Mutating a minibinder against a Saccharomonospora AraC family protein

The target is an AraC family transcriptional regulator ligand-binding domain-containing protein from Saccharomonospora, possibly just one domain of it.

Target sequence: MVDWDFPRGVASVALLVDFAVERGVPAERVLAGTGLDPATVADPLAQVEAQQELAVVRNLLAGCAGDAAELGERVGRRYHATAYGIWGFAVTSSPTVGDAIRLALRYVELTYVFCVPELRVDGDRVYLDWHADAVPADVRPFLLARDVAASRTLMSELLGIRPGSEPGRERMRLPRRLLDRRMPQANDHTAALCERQCRELLSRRRERTGVA

Starting minibinder: HFDDDDELLDFLDRVFPRLFRRFARRFRFSEQFFEAYAEQFAENMDDSDYAAFKERFSSLGFDDGDLDDLGDLSFSDFILLLAIYFYMRRRRRR

Predicted structure:
Amino acid sequence: MVDWDFPRGVASVALLVDFAVERGVPAERVLAGTGLDPATVADPLAQVEAQQELAVVRNLLAGCAGDAAELGERVGRRYHATAYGIWGFAVTSSPTVGDAIRLALRYVELTYVFCVPELRVDGDRVYLDWHADAVPADVRPFLLARDVAASRTLMSELLGIRPGSEPGRERMRLPRRLLDRRMPQANDHTAALCERQCRELLSRRRERTGVA
Amino acid sequence: HFDDDDELLDFLDRVFPRLFRRFARRFRFSEQFFEAYAEQFAENMDDSDYAAFKERFSSLGFDDGDLDDLGDLSFSDFILLLAIYFYMRRRRRR
């Protein structure tokens, strides 16, 4: 029933494990009780359930020293386009910034988010609002910071934009006219192929759950 | 400069191990994961996709001895190159 309860690719878990290991937490502790073994985490085409990623996050937070939101922000900066596979290729190749954002949200289930952003247009401004109320309270500060940082990383590296921030709010602000700006790596053929593959991947994930 | 697909593939076979490492470092991501995603992308191409990508690749203007030009590719152009490479490798294996 929650927007984030979808299967996702394993790359996010792999990034979380690597982050924890760099901070002195053994991989076996990070994976303990999650139902994931190292072979699965090393398989780039493997999928994990959202609940398994939550268990990894809980183990990471139990083992790593530091503030949960700070840890989330730090790990979120590792989520480059290459971590998202076909979805990342599709976003990068989109014709305009607006097309990239719309495609990103259309195929959000191909990402790792727990805090699904909402796009709102208000006059000459556009807002992306992150909503964390459905995220379990014990992991919420970490996952909100992670998801916002990952989105900011993508916007900076792929879209060439630095959204305005509102301190103390889970919101990014953009000028509306920015949506019409051409993407730096726009490529119509690549974008069409990537979106076709996004549709196919999403359809296959939904067949596995037995529901469209 | 490349007169046929076999000549291009031989060139790409020589340069790709180093090129993968450079790109993986630039994007701070596992070479294994990045390669797998690129191969998956290429496996879902058809001949029409390949022809379009090869034409765009030719427009990038590198020559066969200039590895530094390949290191400056945009992310989108690098994906294009990977798709061409893996598509040609799959074809040659037949």

Every structure and effect on binding described here came from prediction rather than measurement, and is best read as a plausible guess.

The starting design served as the first template, the running best against which a variant was compared. Phe33Met changed a ring in binder helix 2 that lay against the target's Val10, Ala11, Ala14, Ala42 and Pro44. The variant underperformed in silico and was set aside. Of those partners, methionine kept only Ala11 and Pro44, suggesting that a slim, flexible chain covered this nonpolar patch less well than a broad ring.

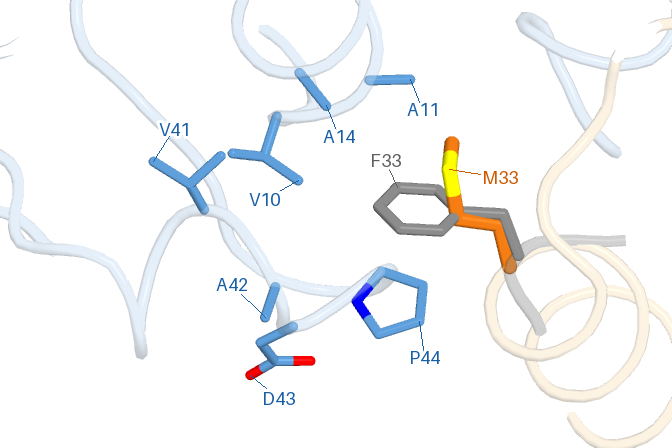
Phe33Met beside target Val10, Ala11, Ala14, Ala42 and Pro44, with the old side chain gray, the new one orange and target residues blue. Throughout, dashed lines are the polar contacts of just the one model drawn; the text follows the consensus of the predictions, so the two can differ.

Asp49Gln/Ala52Thr altered binder helix 3. Asp49 had hydrogen-bonded to target His189, touched Leu193 and formed a salt bridge with Arg196, while Ala52 rested on His189. The pair was predicted to be deleterious and was dropped. The variant could not be placed reliably on the target. Neutral glutamine cannot form a salt bridge, and β-branched threonine suits a helix less than alanine, so either could have been responsible.

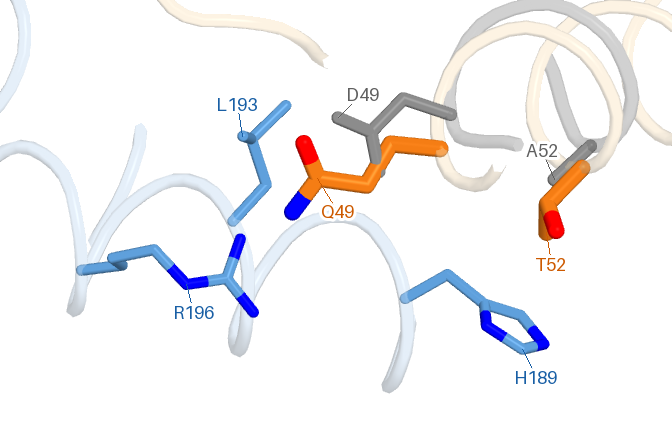
Asp49Gln/Ala52Thr with target His189, Leu193 and Arg196.

Phe41Leu/Ser76Val involved binder helices 2 and 5. Phe41 had sat among target Ile86, Phe89, Leu193, Cys194 and Gln197, and Ser76 had hydrogen-bonded to the backbone of target Gln185. This variant outperformed the template in silico and replaced it. Leu41 retained Ile86, Phe89, Leu193 and a backbone hydrogen bond to Gln197. Val76 bonded to Gln185 through its own backbone and reached target Thr92 and Ser93, while the binder's Tyr37 gained contact with Phe89. Valine's added nonpolar surface may have helped, though neither mutation was tested alone.

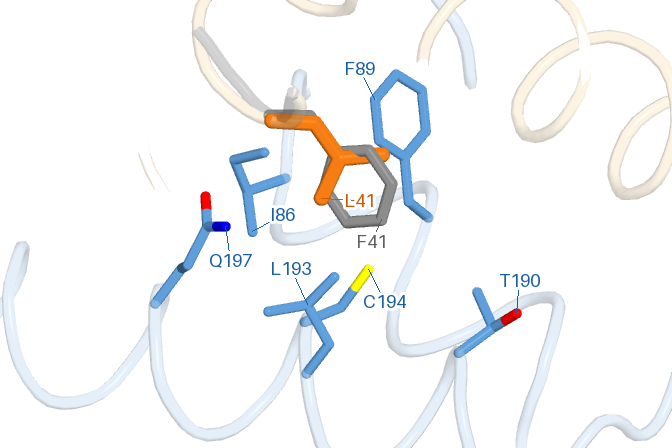
Phe41Leu with target Ile86, Phe89, Leu193, Cys194 and Gln197.

In Phe27Asp/Leu41Arg, the first mutation replaced a helix 1 residue that only grazed target His80 and Thr82, and the second replaced the leucine nestled against Ile86, Phe89 and Leu193. The result fell far below the template in silico, with no dependable binding mode, and was discarded. Burying arginine's charge among hydrophobic residues is a likely cause, although losing Phe27 might also have disturbed the binder's fold.

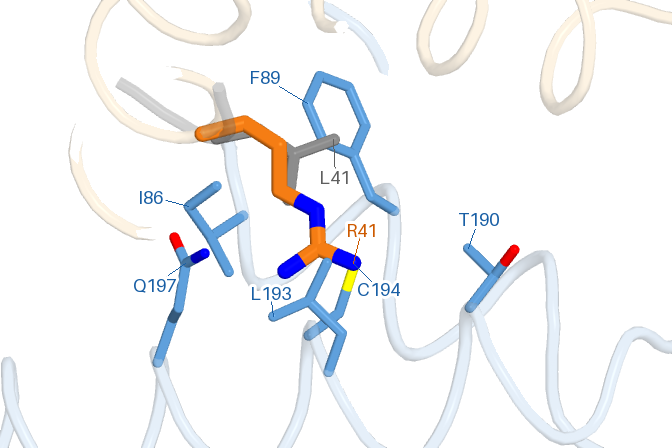
Leu41Arg, overlaid on the template's pose, with target Ile86, Phe89, Leu193 and Cys194.

Ala38Val enlarged a helix 2 residue that had been just within reach of target Phe89. It was predicted to be beneficial and entered the template. Val38 made firm contact with the Phe89 ring, although the binder's Leu41 lost its own. The extra methyl groups probably filled spare room beside this aromatic side chain, and here the gain could be assigned to one mutation.

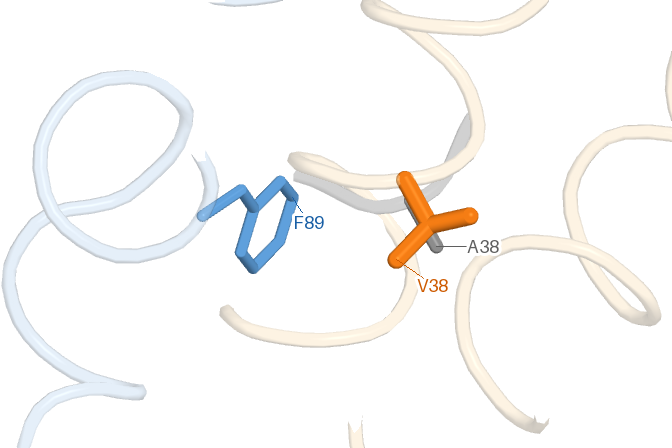
Ala38Val next to target Phe89.

Asp49Trp replaced the binder aspartate that touched target Leu193 and paired with Arg196. The prediction was strongly deleterious, so the aspartate stayed. Tryptophan spread over target His189, Ala192 and Leu193, but the salt bridge was gone. Both replacements tried at position 49 removed the charge and both variants fared worse, suggesting that the pairing with Arg196 mattered more than added surface.

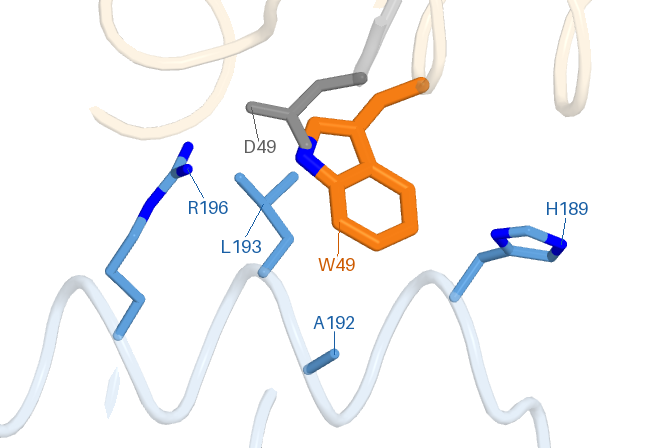
Asp49Trp with target His189, Ala192, Leu193 and Arg196.

The next variant was Tyr37Ile/Val76Ala/Asp77Tyr. The binder's Tyr37 had lain across target Pro44, Gly85 and Phe89, Val76 had met Thr92, Ser93 and Gln185, and Asp77 had no consistent partner. It underperformed badly in silico and was not kept. Its position on the target was too uncertain to read contacts from. Shrinking two interface side chains plausibly cost packing, but the new tyrosine could also have contributed.

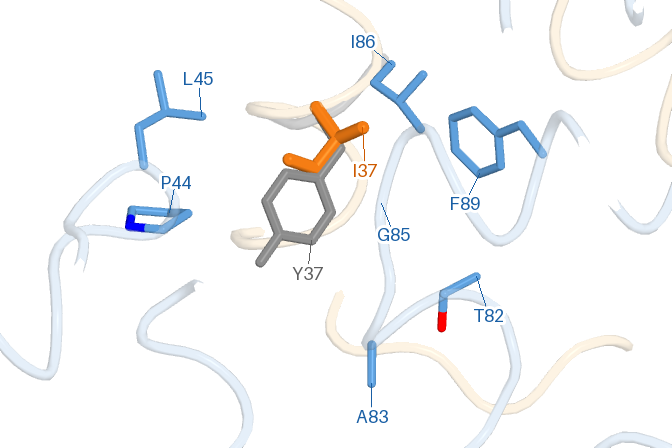
Tyr37Ile with target Pro44, Leu45, Gly85 and Phe89.

Phe53Leu/Phe75Leu/Leu80Ile exchanged hydrophobic residues in binder helices 3 and 5. Phe53 had pressed against target His189, Thr190 and Leu193, Phe75 had touched Thr82 and bonded through its backbone to Gln185, and Leu80 had skimmed Asn187. The combination outperformed the template in silico, and all three mutations were carried forward. Leu53 only brushed its former partners, Leu75 preserved the Thr82 and Gln185 interactions, and Ile80 lightly met Asn187 and Thr190. Elsewhere the binder's Phe27 and Phe29 lost some contact. These changes did not explain the gain.

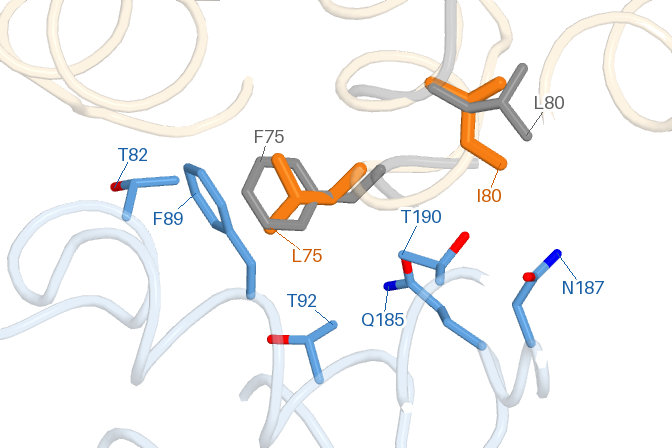
Phe75Leu/Leu80Ile with target Thr82, Phe89, Gln185, Asn187 and Thr190.

Phe34Gln/Ala52Glu put polar groups where the binder's Phe34 had contacted target Thr82 and Phe89 and its Ala52 had contacted His189. Predicted to be deleterious, the pair was left behind. Gln34 hydrogen-bonded to the Thr82 backbone but no longer reached Phe89. Glu52 still touched His189, while the binder's Asp49 lost its hydrogen bond to that histidine. Either the missing aromatic contact or a second negative charge near Asp49 could have outweighed the new bond.

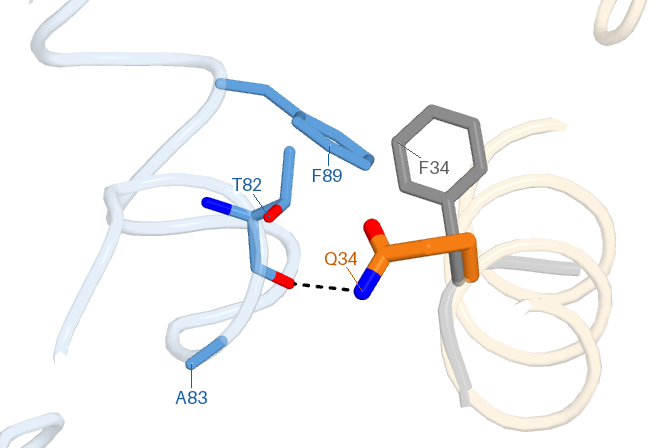
Phe34Gln with target Thr82, Ala83 and Phe89.

Gln40Glu added a charge to helix 2, where the glutamine had made only glancing contact with target Leu45 and Gln197. It was predicted to be neutral, and the template kept Gln40. Glutamate made the same faint contacts, as might be expected of a similarly shaped residue at the rim of an interface.

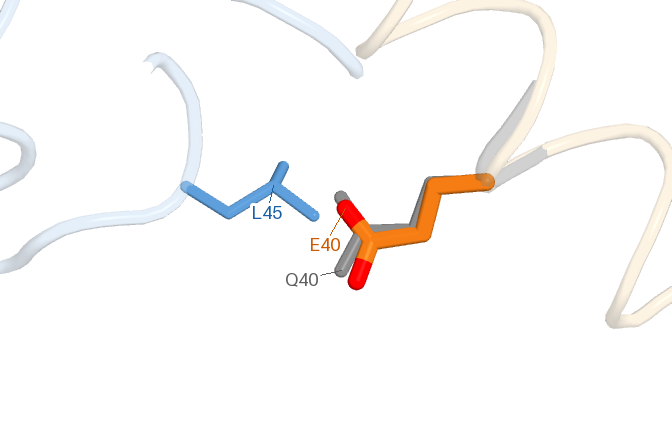
Gln40Glu near target Leu45.

Ser74Asp changed a binder loop residue that leaned on target Gln185. The variant was about level with the template in silico and was not adopted. Aspartate maintained that contact, and the binder's Val76 picked up target Asn187. Either small polar side chain apparently suited this spot.

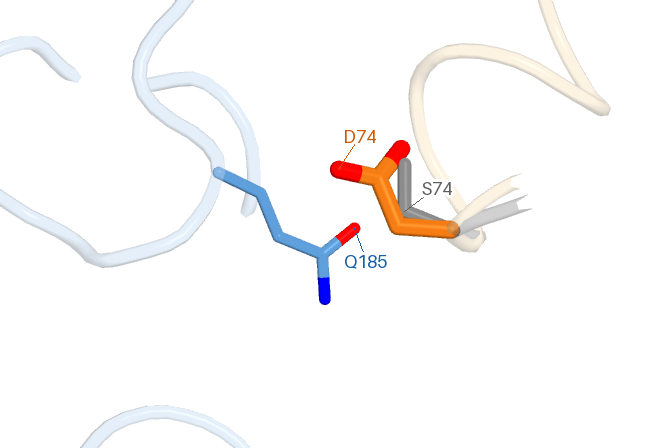
Ser74Asp beside target Gln185.

Met45Tyr lay in the loop after binder helix 2, where methionine had touched target Leu193. A large drop in predicted performance ruled it out. Tyrosine still touched Leu193, and the binder's Leu53 and Val76 even gained contacts with target His189 and Thr190, respectively. The contacts therefore offered no explanation, though a rigid ring may have fitted the loop less easily than flexible methionine.

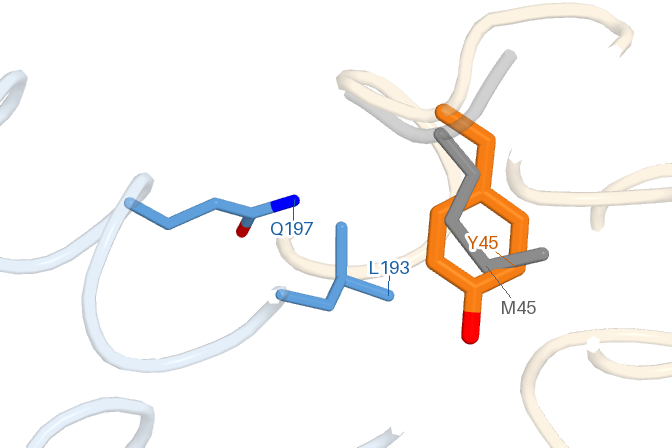
Met45Tyr with target Leu193 and Gln197.

Gln32Lys/Ser74Asp combined the earlier loop mutation at target Gln185 with a change in helix 2, where Gln32 had hydrogen-bonded to the backbone of target Ala42 and rested on Pro44. Together they were predicted to be neutral, leaving the template unchanged. Lysine reproduced both interactions and Asp74 again met Gln185. A long side chain ending in a hydrogen-bond donor seemed sufficient at position 32.

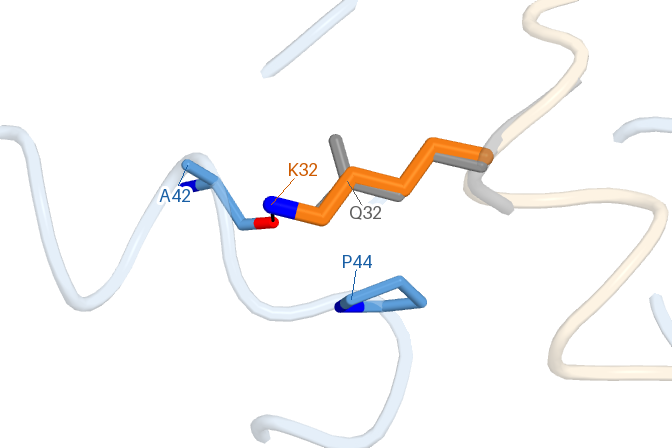
Gln32Lys with target Ala42 and Pro44.

Leu53His/Val76Ser replaced the binder leucine loosely adjoining target His189, Thr190 and Leu193, and the valine contacting Thr92, Ser93 and Gln185. The variant underperformed in silico and went no further. His53 settled against His189 and Leu193, but the binder's Asp49 lost its hydrogen bond to His189 and Ala52 lost touch with it. Ser76 kept only the backbone bond to Gln185. Disruption around His189 and lost packing at Thr92 and Ser93 were both plausible causes.

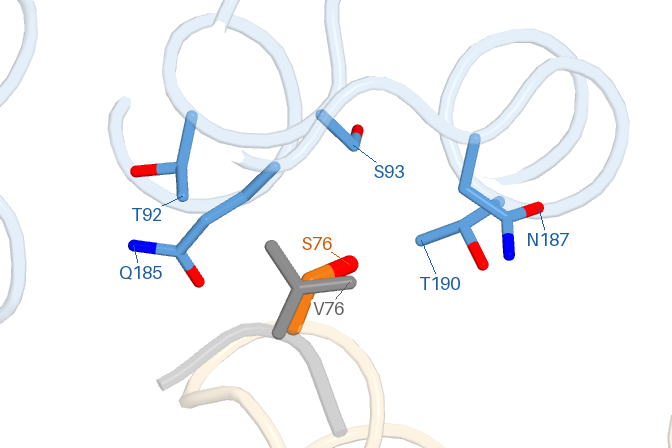
Val76Ser with target Thr92, Ser93, Gln185, Asn187 and Thr190.

In Ala36Glu/Leu75Phe/Val76Thr, the outgoing binder residues had touched target Pro44 (Ala36), Thr82 and Gln185 (Leu75), and Thr92, Ser93 and Gln185 (Val76). The set was predicted to be strongly deleterious and was rejected. Glu36 added target Leu45, Phe75 added Ala81, Phe89 and Thr92, and Thr76 made further hydrogen bonds to Gln185 and touched Thr190. However, Thr76 gave up Thr92 and Ser93. Losing that packing, or crowding by the restored phenylalanine, might have mattered, but the richer contacts left the size of the drop unexplained.

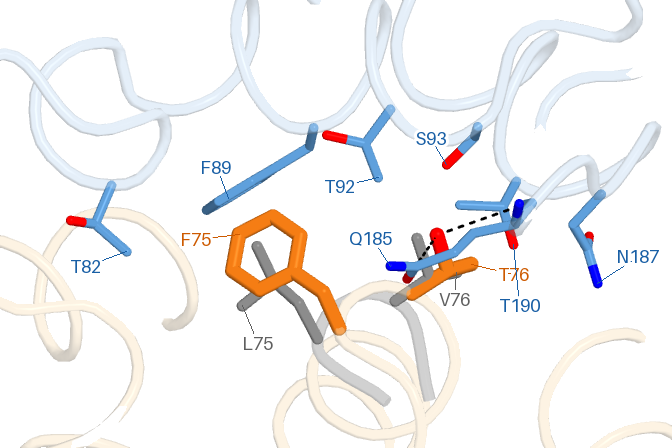
Val76Thr/Leu75Phe with target Thr82, Phe89, Thr92, Ser93 and Gln185.

The best design overall carried Ala38Val/Phe41Leu/Phe53Leu/Phe75Leu/Ser76Val/Leu80Ile. It far outperformed the starting design in silico, and its interface was predicted with confidence.

Final minibinder: HFDDDDELLDFLDRVFPRLFRRFARRFRFSEQFFEAYVEQLAENMDDSDYAALKERFSSLGFDDGDLDDLGDLSLVDFIILLAIYFYMRRRRRR

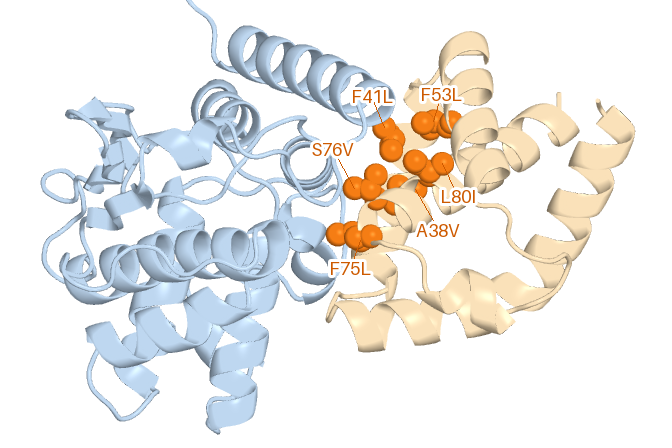
The whole final complex, with the target pale blue, the binder pale orange and side chains that differ from the start as orange spheres.

For this target, the predictions favor a largely hydrophobic interface built on binder helix 2. They support phenylalanine at position 33 over the target's Val10, Ala11, Ala42 and Pro44, and valine at 38 against Phe89. With less certainty, since these positions changed only in combinations, they favor aromatics at 34 and 37 around Phe89, leucine at 41 against Ile86 and Leu193, and valine at 76 against Thr92 and Ser93. Leucines at 53 and 75 and isoleucine at 80 were favored as a group.

The predictions also favor keeping the binder's Asp49 paired with target Arg196 and His189, a small Ala52 beside it, methionine at 45, and the backbone bonds to target Gln185 and Gln197. Binder positions 32, 40 and 74 tolerated the charged replacements tried, without benefit. The predictions argue against removing the charge at 49, placing tyrosine at 45 and, more tentatively, putting polar or charged groups at 34, 41 or 76. Extra contacts alone were a poor guide to predicted binding.